# Editing an antibody against a Rhynchospora cystatin domain

The target is a cystatin domain-containing protein from Rhynchospora, possibly just one domain of it, and the binder is an antibody Fv. All structures and binding outcomes here are computer predictions, not measurements.

Target sequence: MKHFFIMLPLLLISLSFHVPTSHSAGGWKPIENITDPHVQEIGNYAVSEHNRQSGDNLEFLGVMSGEKQVVAGTNYRLVLEASDEEGNVASYQAVVYERVWEGYRELNSFNHV

Starting design: VH: EVQLVESGGGLVQPGGSLRLSCAASGFTFSSNAMSWVRQAPGKGLEWVSVINDDGDTYYADSVKGRFTISRHNSKNTLYLQMNSLRAEDTAVYYCARTHYGFLVWGQGTTVTVSS VL: DIVMTQSPSFLSASVGDRVTITCRASQGSDNMWLAWYQQKPGKAPKLLIYATAILKSGVPSRFSGSGSGTEFTLTISSLQPEDFATYYCQQSVSLSVFTFGQGTKLEIK

Computed backbone of the complex, before any changes:
Amino acid sequence: MKHFFIMLPLLLISLSFHVPTSHSAGGWKPIENITDPHVQEIGNYAVSEHNRQSGDNLEFLGVMSGEKQVVAGTNYRLVLEASDEEGNVASYQAVVYERVWEGYRELNSFNHV
Amino acid sequence: EVQLVESGGGLVQPGGSLRLSCAASGFTFSSNAMSWVRQAPGKGLEWVSVINDDGDTYYADSVKGRFTISRHNSKNTLYLQMNSLRAEDTAVYYCARTHYGFLVWGQGTTVTVSS
Amino acid sequence: DIVMTQSPSFLSASVGDRVTITCRASQGSDNMWLAWYQQKPGKAPKLLIYATAILKSGVPSRFSGSGSGTEFTLTISSLQPEDFATYYCQQSVSLSVFTFGQGTKLEIK
């Protein structure tokens, strides 16, 4: 696994996609404190739920970057790292929806990037 | 299973040199950053050096100019060349697979620097 | 630059006790990665918790981590005989510097 400076290369790993609005494209805001324990919990949930759905056995290593969108609940769009059973590390983009007051989470997408 | 096995420790006089090796298996060595961490007898943990998968290296101030970290990716081996050894370099030296924010440790090899 | 200070440095406790160990950073960072290790005499350190609160696979659920800013805690909810060891916190903000706390030795009362 590569260890780069924390500020490197989120832009190099993911292509941002924006839908313009009158104030901001898509209503997504960058997550400023990526090491926030709740954000890391959402990433860990995404990997666990992906494993359950797909039969993979990935181990969550950490969320590297992300965005959130507050609606009736919160959408998280995360770039995270996970390792497979052979120890190969890769980056994934996951979208998780959460309604905290109901204890509800849903994995909407999980893709290798 | 990830395995890291250090070797090359021993007794050496001050001013001497020693080369440590770490044999790695159970993961893709060439795509992982690797570190050395040491622990003096009865003391806490001290990070020594890291080498990234692209070959970039970083050192603790206490060892800069005296120690050189290197890797041989086709042999799955990490090295630490230690020159100009001092009594305060006496420690167990651990090889570690390095991720953002955490380490996965080997068994350690003991270096004793004594006259 | 970041100094990690653990408290207490030494702790005596009984099997079944709830134990809390604190790690304090000399300055806060929004991008501080925080891990906890357990080390038994003559053995290498073992990763317990990373990213402040994520439990490493295979580690018993009685271990938990929390914290933010400059204050982080490791909690053992019901101490077991095999938990007597030295515990270290470790921070990283960048790939080039890793800093450990001085350790907390946990002994049986």
């Amino acid at each position: 696994m590569k260890h780069f400076f924390i500020m490197l290369p989120l832009l190099l790993i993911s292509l941002s996609f924006h839908v313009p609005t009158s104030h901001s494209a898509g209503g997504w805001k960058p997550i400023e404190n990526i090491t926030d324990p709740h954000v890391q919990e959402i990433g860990n949930y995404a990997v666990s739920e992906h494993n359950r759905q797909s039969g993979d056995n990935l181990e969550f290593l950490g969320v590297m970057s992300g965005e959130k969108q507050v609606v009736a609940g919160t959408n998280y769009r995360l770039v995270l790292e996970a390792s497979d059973e052979e120890g190969n590390v890769a980056s994934y983009q996951a979208v998780v929806y959460e309604r905290v007051w109901e204890g509800y989470r849903e994995l909407n997408s999980f893709n290798h990037v | 299973e990830v395995q890291l096995v250090e070797s090359g420790g021993g007794l050496v006089q001050p001013g001497g040199s020693l080369r440590l090796s770490c044999a790695a298996s159970g993961f893709t060595f060439s795509s992982n950053a690797m570190s050395w961490v040491r622990q003096a007898p009865g003391k806490g943990l001290e990070w020594v050096s890291v080498i990234n998968d692209d070959g970039d290296t970083y050192y603790a101030d206490s060892v800069k100019g005296r120690f050189t970290i290197s890797r041989h990716n086709s042999k799955n081996t990490l090295y630490l060349q230690m020159n100009s050894l001092r009594a305060e370099d006496t420690a167990v030296y651990y090889c570690a697979r390095t991720h953002y924010g955490f380490l996965v440790w080997g068994q350690g090899t003991t270096v004793t620097v004594s006259s | 630059d970041i100094v990690m200070t653990q408290s207490p440095s030494f702790l005596s406790a009984s099997v079944g006790d709830r134990v809390t160990i604190t790690c304090r950073a000399s300055q806060g960072s929004d991008n501080m990665w925080l891990a906890w290790y357990q080390q038994k005499p003559g053995k290498a350190p073992k990763l317990l918790i990373y990213a402040t609160a994520i439990l490493k696979s295979g580690v018993p659920s009685r271990f938990s981590g929390s914290g933010s800013g400059t204050e982080f805690t490791l909690t053992i909810s019901s101490l077991q005989p095999e938990d007597f060891a030295t515990y270290y916190c470790q921070q990283s903000v960048s790939l080039s510097v890793f800093t450990f706390g001085q350790g907390t030795k946990l002994e049986i009362k």

Numbering runs sequentially along each chain. At the start, light-chain CDR-L2 rests on target helix residues P37, Q40 and N44, while light-chain Y50 and K56 meet the target strand at E59 to L61. CDR-L1 lies along the target loop around T35. Heavy-chain CDR-H3 touches target F4, L61 and M64, and CDR-H1 reaches target N88 and the N-terminus.

## Heavy-chain Y100I; light-chain N31Q, A53V

Heavy-chain Y100 packs against target F4 and M64 and hydrogen-bonds to F4's backbone. Light-chain N31 grazes target E32 to T35, and A53 has no stable contact. What happens when the aromatic ring goes and the alanine grows?

Result: Computed binding goes up, and this becomes the running best. The pose shifts. Heavy-chain I100 keeps target M64, light-chain Q31 brushes T35, and light-chain V53 gains P37 and E41. Valine's added bulk against the helix may help, though no edit is isolated.

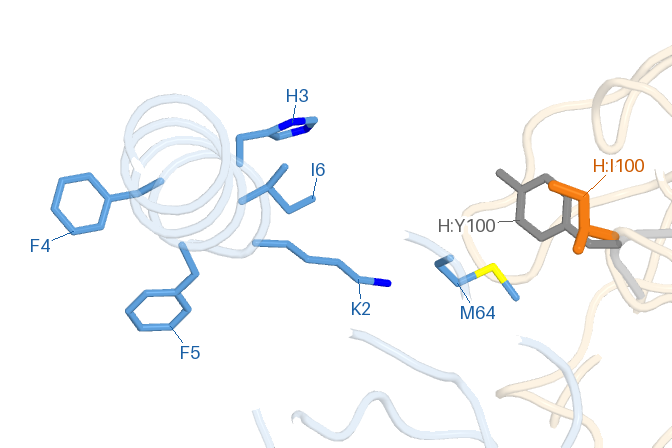
Heavy-chain Y100I near target F4 and M64, with the old side chain gray, the new one orange and target residues blue. Throughout, dashed lines are the polar contacts of just the one model drawn; only those that persist from model to model count as bonds in the text.

## Heavy-chain N32D; light-chain D30S, Y50R, I54F

Heavy-chain N32 hydrogen-bonds to target G87's backbone. Light-chain D30 touches target N33 and T35, Y50 covers F60 and L61 and bonds to F60's backbone, and I54 lies against Q40, E41, N44 and F60. How does this reshuffling of charge and bulk fare?

Result: It ranks far worse, with no reliable pose. Arginine may suit the hydrophobic strand poorly, and aspartate cannot donate asparagine's side-chain hydrogen bond.

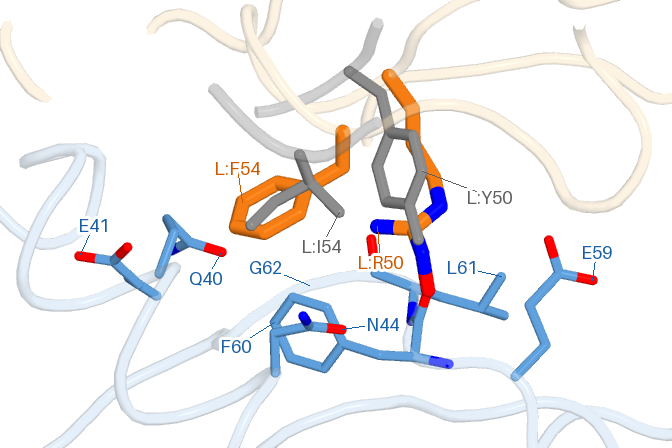
Light-chain I54F and Y50R near target Q40, N44, F60 and L61.

## Heavy-chain S31H; light-chain Y50N, A51I

Heavy-chain S31 skims target G87 to V89. Light-chain Y50 covers target F60 and L61, and A51 sits against Q40. What follows if one light-chain neighbor shrinks and the other grows?

Result: The predicted effect is strongly negative, and the pose is uncertain. Losing tyrosine's broad ring is a suspect shared with the previous design, although isoleucine could also crowd target Q40.

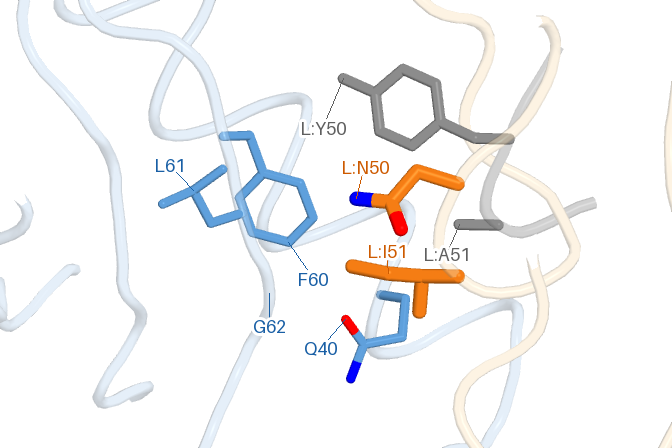
Light-chain A51I and Y50N near target Q40, F60 and L61.

## Heavy-chain N32F, H99S; light-chain A51Q, V53N

Heavy-chain N32 bonds to target G87, and H99 contacts L61. Light-chain A51 and V53 rest on the target helix. How does swapping polar and nonpolar character play out?

Result: Computed binding goes down sharply, leaving no trustworthy pose. A lost hydrogen bond and poorer packing are plausible causes that cannot be separated.

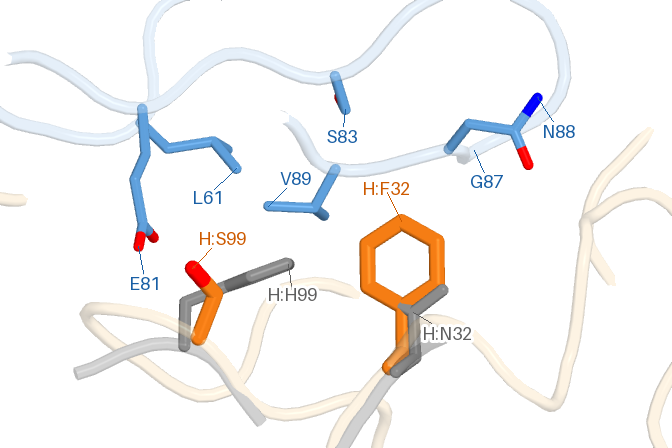
Heavy-chain H99S and N32F, overlaid on the earlier pose, near target L61, E81 and G87.

## Heavy-chain N52H; light-chain D30E, M32I

Heavy-chain N52 has no stable contact. Light-chain D30 packs against target N33, and both D30 and M32 make backbone hydrogen bonds to T35. What do a longer acid and a branched hydrophobe bring?

Result: The design ranks better and becomes the running best. Heavy-chain H52 remains free, and light-chain E30 and I32 only graze the target loop. Heavy-chain H99 loses target L61, but light-chain Q31 gains a hydrogen bond to target E32's backbone, so CDR-L1 may have settled more favorably.

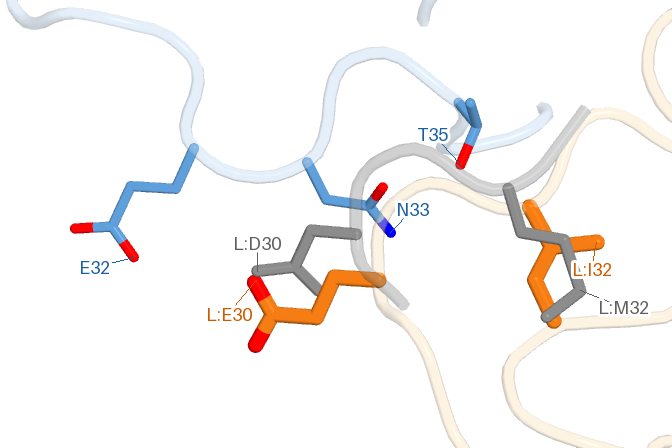
Light-chain D30E and M32I near target E32, N33 and T35.

## Heavy-chain A33Y, D53T; light-chain W33F

Neither heavy-chain residue holds the target, while light-chain W33 packs against target T35 and Q40. What does a smaller ring do in this company?

Result: The predicted effect is negative. The heavy-chain replacements stay out of contact. Light-chain F33 keeps target T35, but both it and light-chain I54 lose Q40, a change whose cost is not isolated.

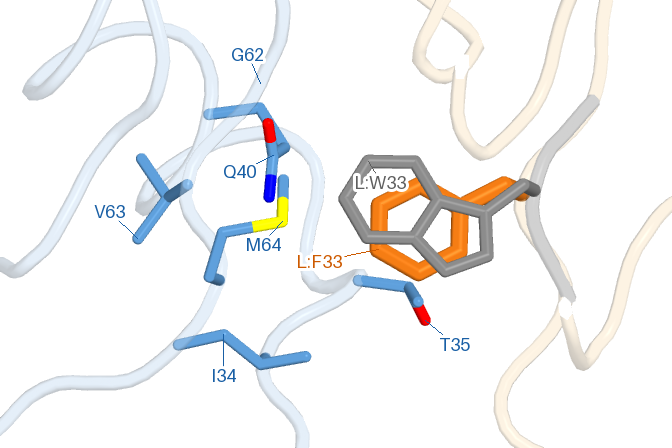
Light-chain W33F near target T35 and Q40.

## Heavy-chain D56S, G101T, F102L; light-chain W33F

Heavy-chain D56 and G101 have no stable contacts, and F102 packs against target L61. Light-chain W33 still touches target T35 and Q40. How does phenylalanine fare with different partners?

Result: Computed binding goes up, making this the running best. The new heavy-chain residues make no lasting contact, and target Q40 packing is lost as before, so that loss is tolerable. Heavy-chain T28 trades its hydrogen bond to target N88 for packing there and bonds to E86's backbone, while heavy-chain R97 loses G87. The benefit may come indirectly, through loop shape.

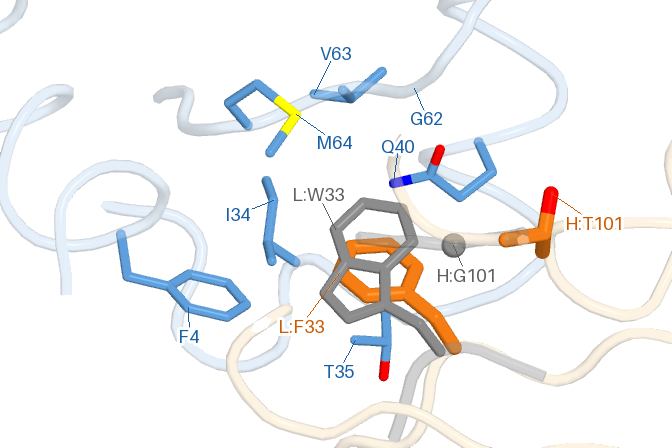
Light-chain W33F and heavy-chain G101T near target F4, T35, Q40 and M64.

## Heavy-chain A33Y; light-chain E30Y, V97S

Light-chain E30 brushes target N33 and T35, while the other two residues lack stable contacts. Do two tyrosines and a serine matter?

Result: Computed binding is about unchanged, and the running best stays. Light-chain Y30 makes backbone hydrogen bonds to target N33 and T35, and the other replacements remain free. Extra contacts need not improve the ranking.

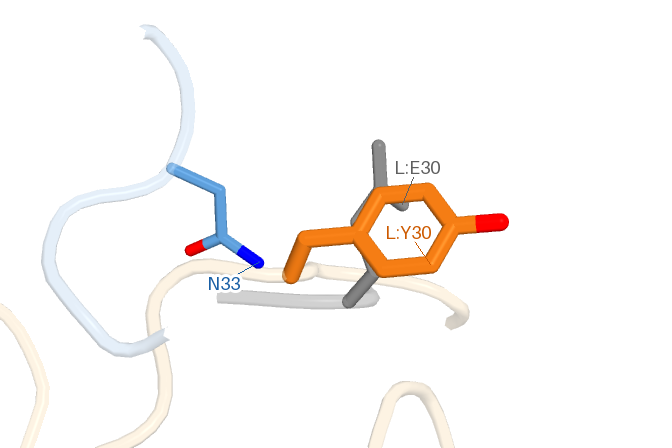
Light-chain E30Y beside target N33.

## Heavy-chain G26Q, D54K, H99Y

Heavy-chain G26 grazes target E86, and D54 is free. H99 now packs against target L61, M64 and E81 and hydrogen-bonds to E81. Can tyrosine stand in for histidine?

Result: The design ranks far worse. Heavy-chain Y99 keeps target L61 and E81 but loses M64, while Q26 and K54 hold nothing. Heavy-chain S31 trades its bonds to target N88 and V89 for one to G87, and light-chain I32 loses its bond to T35. The larger ring or the lost glycine may disturb the fit.

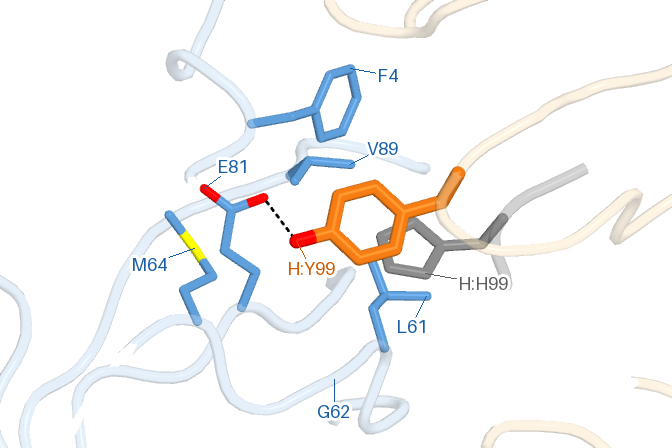
Heavy-chain H99Y near target L61, M64 and E81.

## Heavy-chain T28R; light-chain F33L, K56R

Heavy-chain T28 holds target E86's backbone and packs against N88. Light-chain F33 touches target T35, and K56 forms a salt bridge with E59. What do two arginines and a leucine change?

Result: Computed binding goes down steeply. The salt bridge survives, light-chain L33 adds target Q40, and heavy-chain R28 swaps one E86 bond for one to N88. However, heavy-chain S31 loses target N88, and light-chain Q31 loses E32 and N33. These neighboring losses may outweigh the gains.

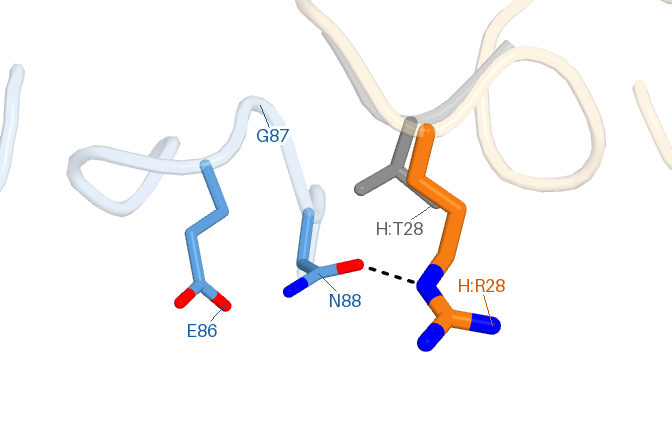
Heavy-chain T28R near target E86, G87 and N88.

## Heavy-chain D54L, L103F; light-chain A51P

Heavy-chain D54 is free, and L103 packs against target L61. Light-chain A51 meets target Q40. How are bulkier, more hydrophobic residues received?

Result: The predicted effect is large and negative. Light-chain P51 adds target F60, but heavy-chain F103 loses L61 and L54 touches nothing. Heavy-chain H99 also loses target M64, and bonds to V89 and E32 disappear. Phenylalanine may fit poorly, or proline may distort CDR-L2.

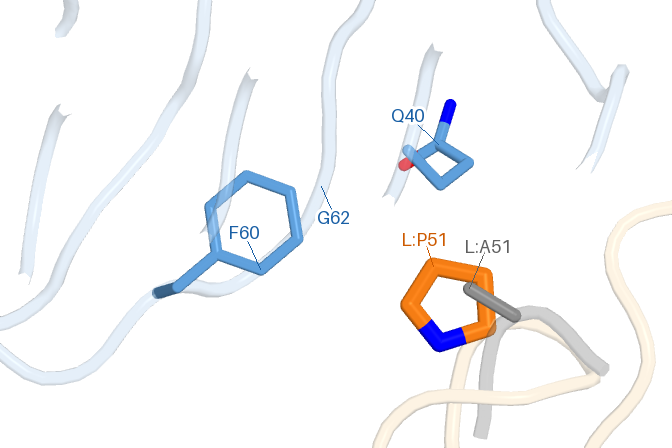
Light-chain A51P near target Q40 and F60.

## Heavy-chain S31R; light-chain F33H, I54L

Heavy-chain S31 hydrogen-bonds to target N88 and V89's backbone. Light-chain F33 touches target T35, and I54 touches E41 and N44. What comes of one drastic edit and two milder ones?

Result: This ranks far worse. Light-chain H33 keeps target T35, and L54 trades E41 for Q40 and F60. Heavy-chain R31 loses both hydrogen bonds, suggesting that serine's short hydroxyl suits this spot.

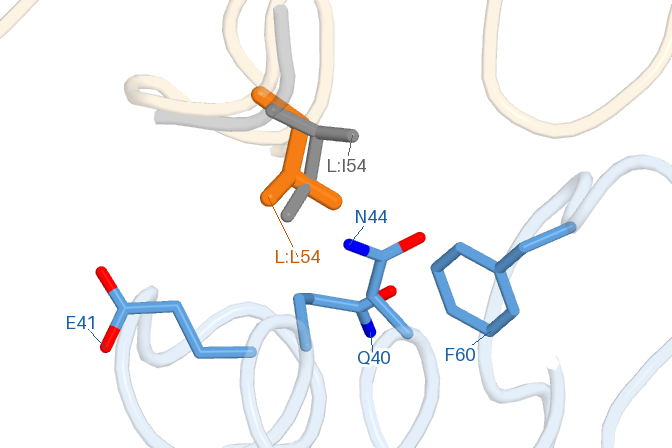
Light-chain I54L near target Q40, E41, N44 and F60.

## Heavy-chain T28N, S31L, N32S

These three CDR-H1 residues hydrogen-bond along target E86 to V89. How does the loop respond when all three change?

Result: Computed binding goes down. Heavy-chain N28 bonds to target G87 and N88 instead of E86, while L31 and S32 merely brush V89. Leucine has no hydroxyl, and serine may be too short to replace asparagine.

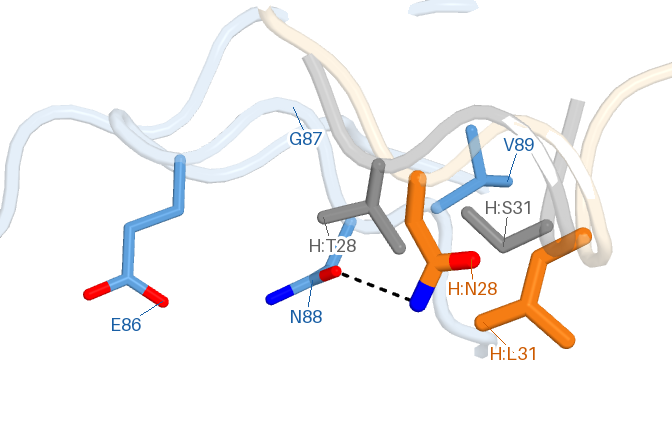
Heavy-chain T28N and S31L near target E86 to V89.

## Heavy-chain S31R, R97I; light-chain V53T

Heavy-chain S31 bonds to target N88 and V89, and R97 to S83. Light-chain V53 packs against target P37 and E41. What happens as polar groups are redistributed?

Result: The predicted effect is strongly negative. Light-chain T53 trades its packing for a hydrogen bond to target E41. Heavy-chain R31 only skims target V89, I97 holds nothing, and CDR-H1 loses bonds to E86 and G87. The thinner polar network is a likely contributor.

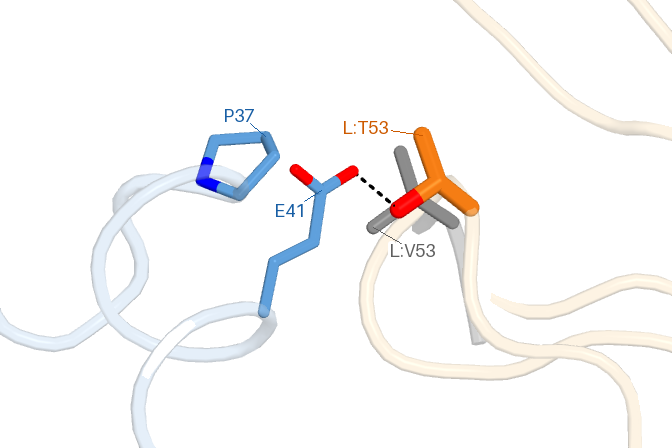
Light-chain V53T near target P37 and E41.

## Heavy-chain H52Y, R97K, L103W; light-chain I32P

Heavy-chain H52 is free, R97 bonds to target S83, and L103 packs against L61. Light-chain I32 makes a backbone bond to target T35. How do larger rings, a lysine and a proline fit?

Result: Computed binding goes down by a wide margin, and the pose shifts. Heavy-chain Y52 reaches target K2 and F4, K97 switches to G87, and W103 cedes L61 to heavy-chain T101. Light-chain P32, lacking a backbone NH, loses the T35 bond. As with phenylalanine, a ring at heavy-chain 103 may be too bulky.

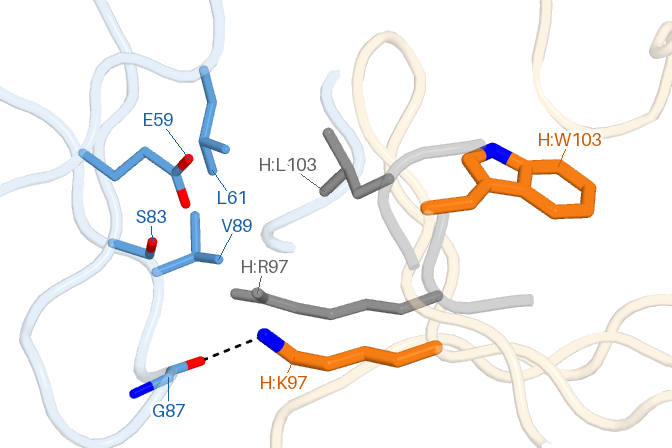
Heavy-chain R97K and L103W near target L61, S83 and G87.

## Light-chain E30K, Q31N, T52I

Light-chain E30 grazes target N33 and T35, Q31 bonds to E32's backbone and packs against N33, and T52 touches P37. What does reversing a charge here do?

Result: The design ranks worse. Light-chain K30 forms a salt bridge with target E32 and I52 keeps P37, but the shorter N31 touches only I34. An exposed salt bridge may not repay the lost hydrogen bond.

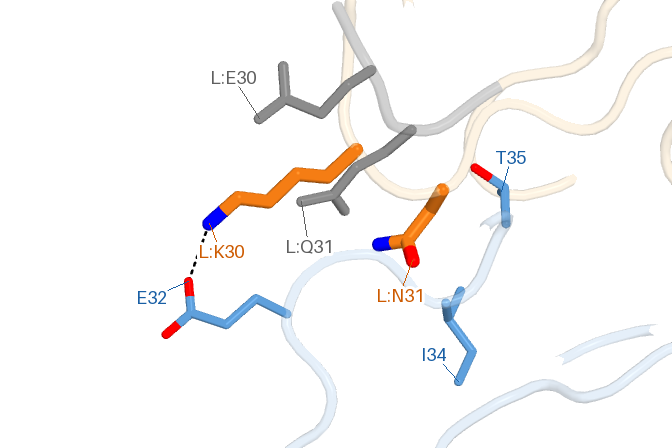
Light-chain Q31N and E30K near target E32, I34 and T35, with the old binder overlaid on the new pose.

## The overall best

The best design carries heavy-chain N52H, D56S, Y100I, G101T and F102L with light-chain D30E, N31Q, M32I, W33F and A53V. It ranks far better than the start, and its predicted interface is confident.

Final design: VH: EVQLVESGGGLVQPGGSLRLSCAASGFTFSSNAMSWVRQAPGKGLEWVSVIHDDGSTYYADSVKGRFTISRHNSKNTLYLQMNSLRAEDTAVYYCARTHITLLVWGQGTTVTVSS VL: DIVMTQSPSFLSASVGDRVTITCRASQGSEQIFLAWYQQKPGKAPKLLIYATVILKSGVPSRFSGSGSGTEFTLTISSLQPEDFATYYCQQSVSLSVFTFGQGTKLEIK

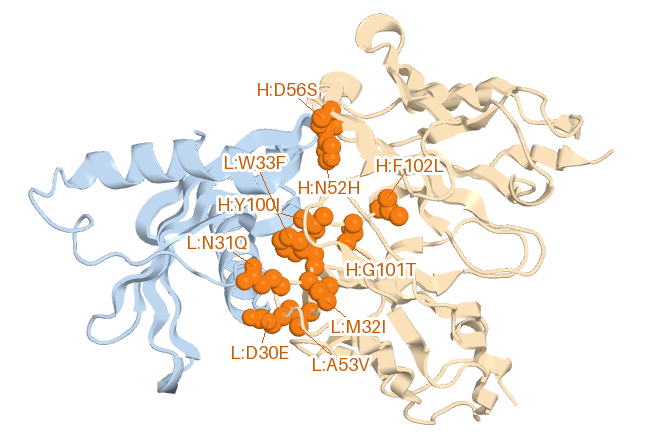
The final complex, with the target pale blue, the binder pale orange and changed side chains as orange spheres.

## What this target wants

Because the edits came in groups, these preferences are inferences. On the target strands, the predictions favor aromatic light-chain Y50 over F60 and L61, with positive light-chain K56 beside E59. Heavy-chain H99, I100 and L103 and light-chain L95 cover target L61 and M64, with the histidine also bonding to E81.

Against the target helix, they favor compact light-chain side chains: A51, T52, V53 and I54. Target E86 to V89 suits the small polar heavy-chain T28, S31 and N32, with heavy-chain R97 reaching S83. Target E32 to T35 suits light-chain Q31's long amide, I32's available backbone and F33's packing.

The predictions argue against replacing light-chain Y50, enlarging light-chain A51 or heavy-chain S31, placing rings at heavy-chain 103, and trading established hydrogen bonds for new peripheral contacts.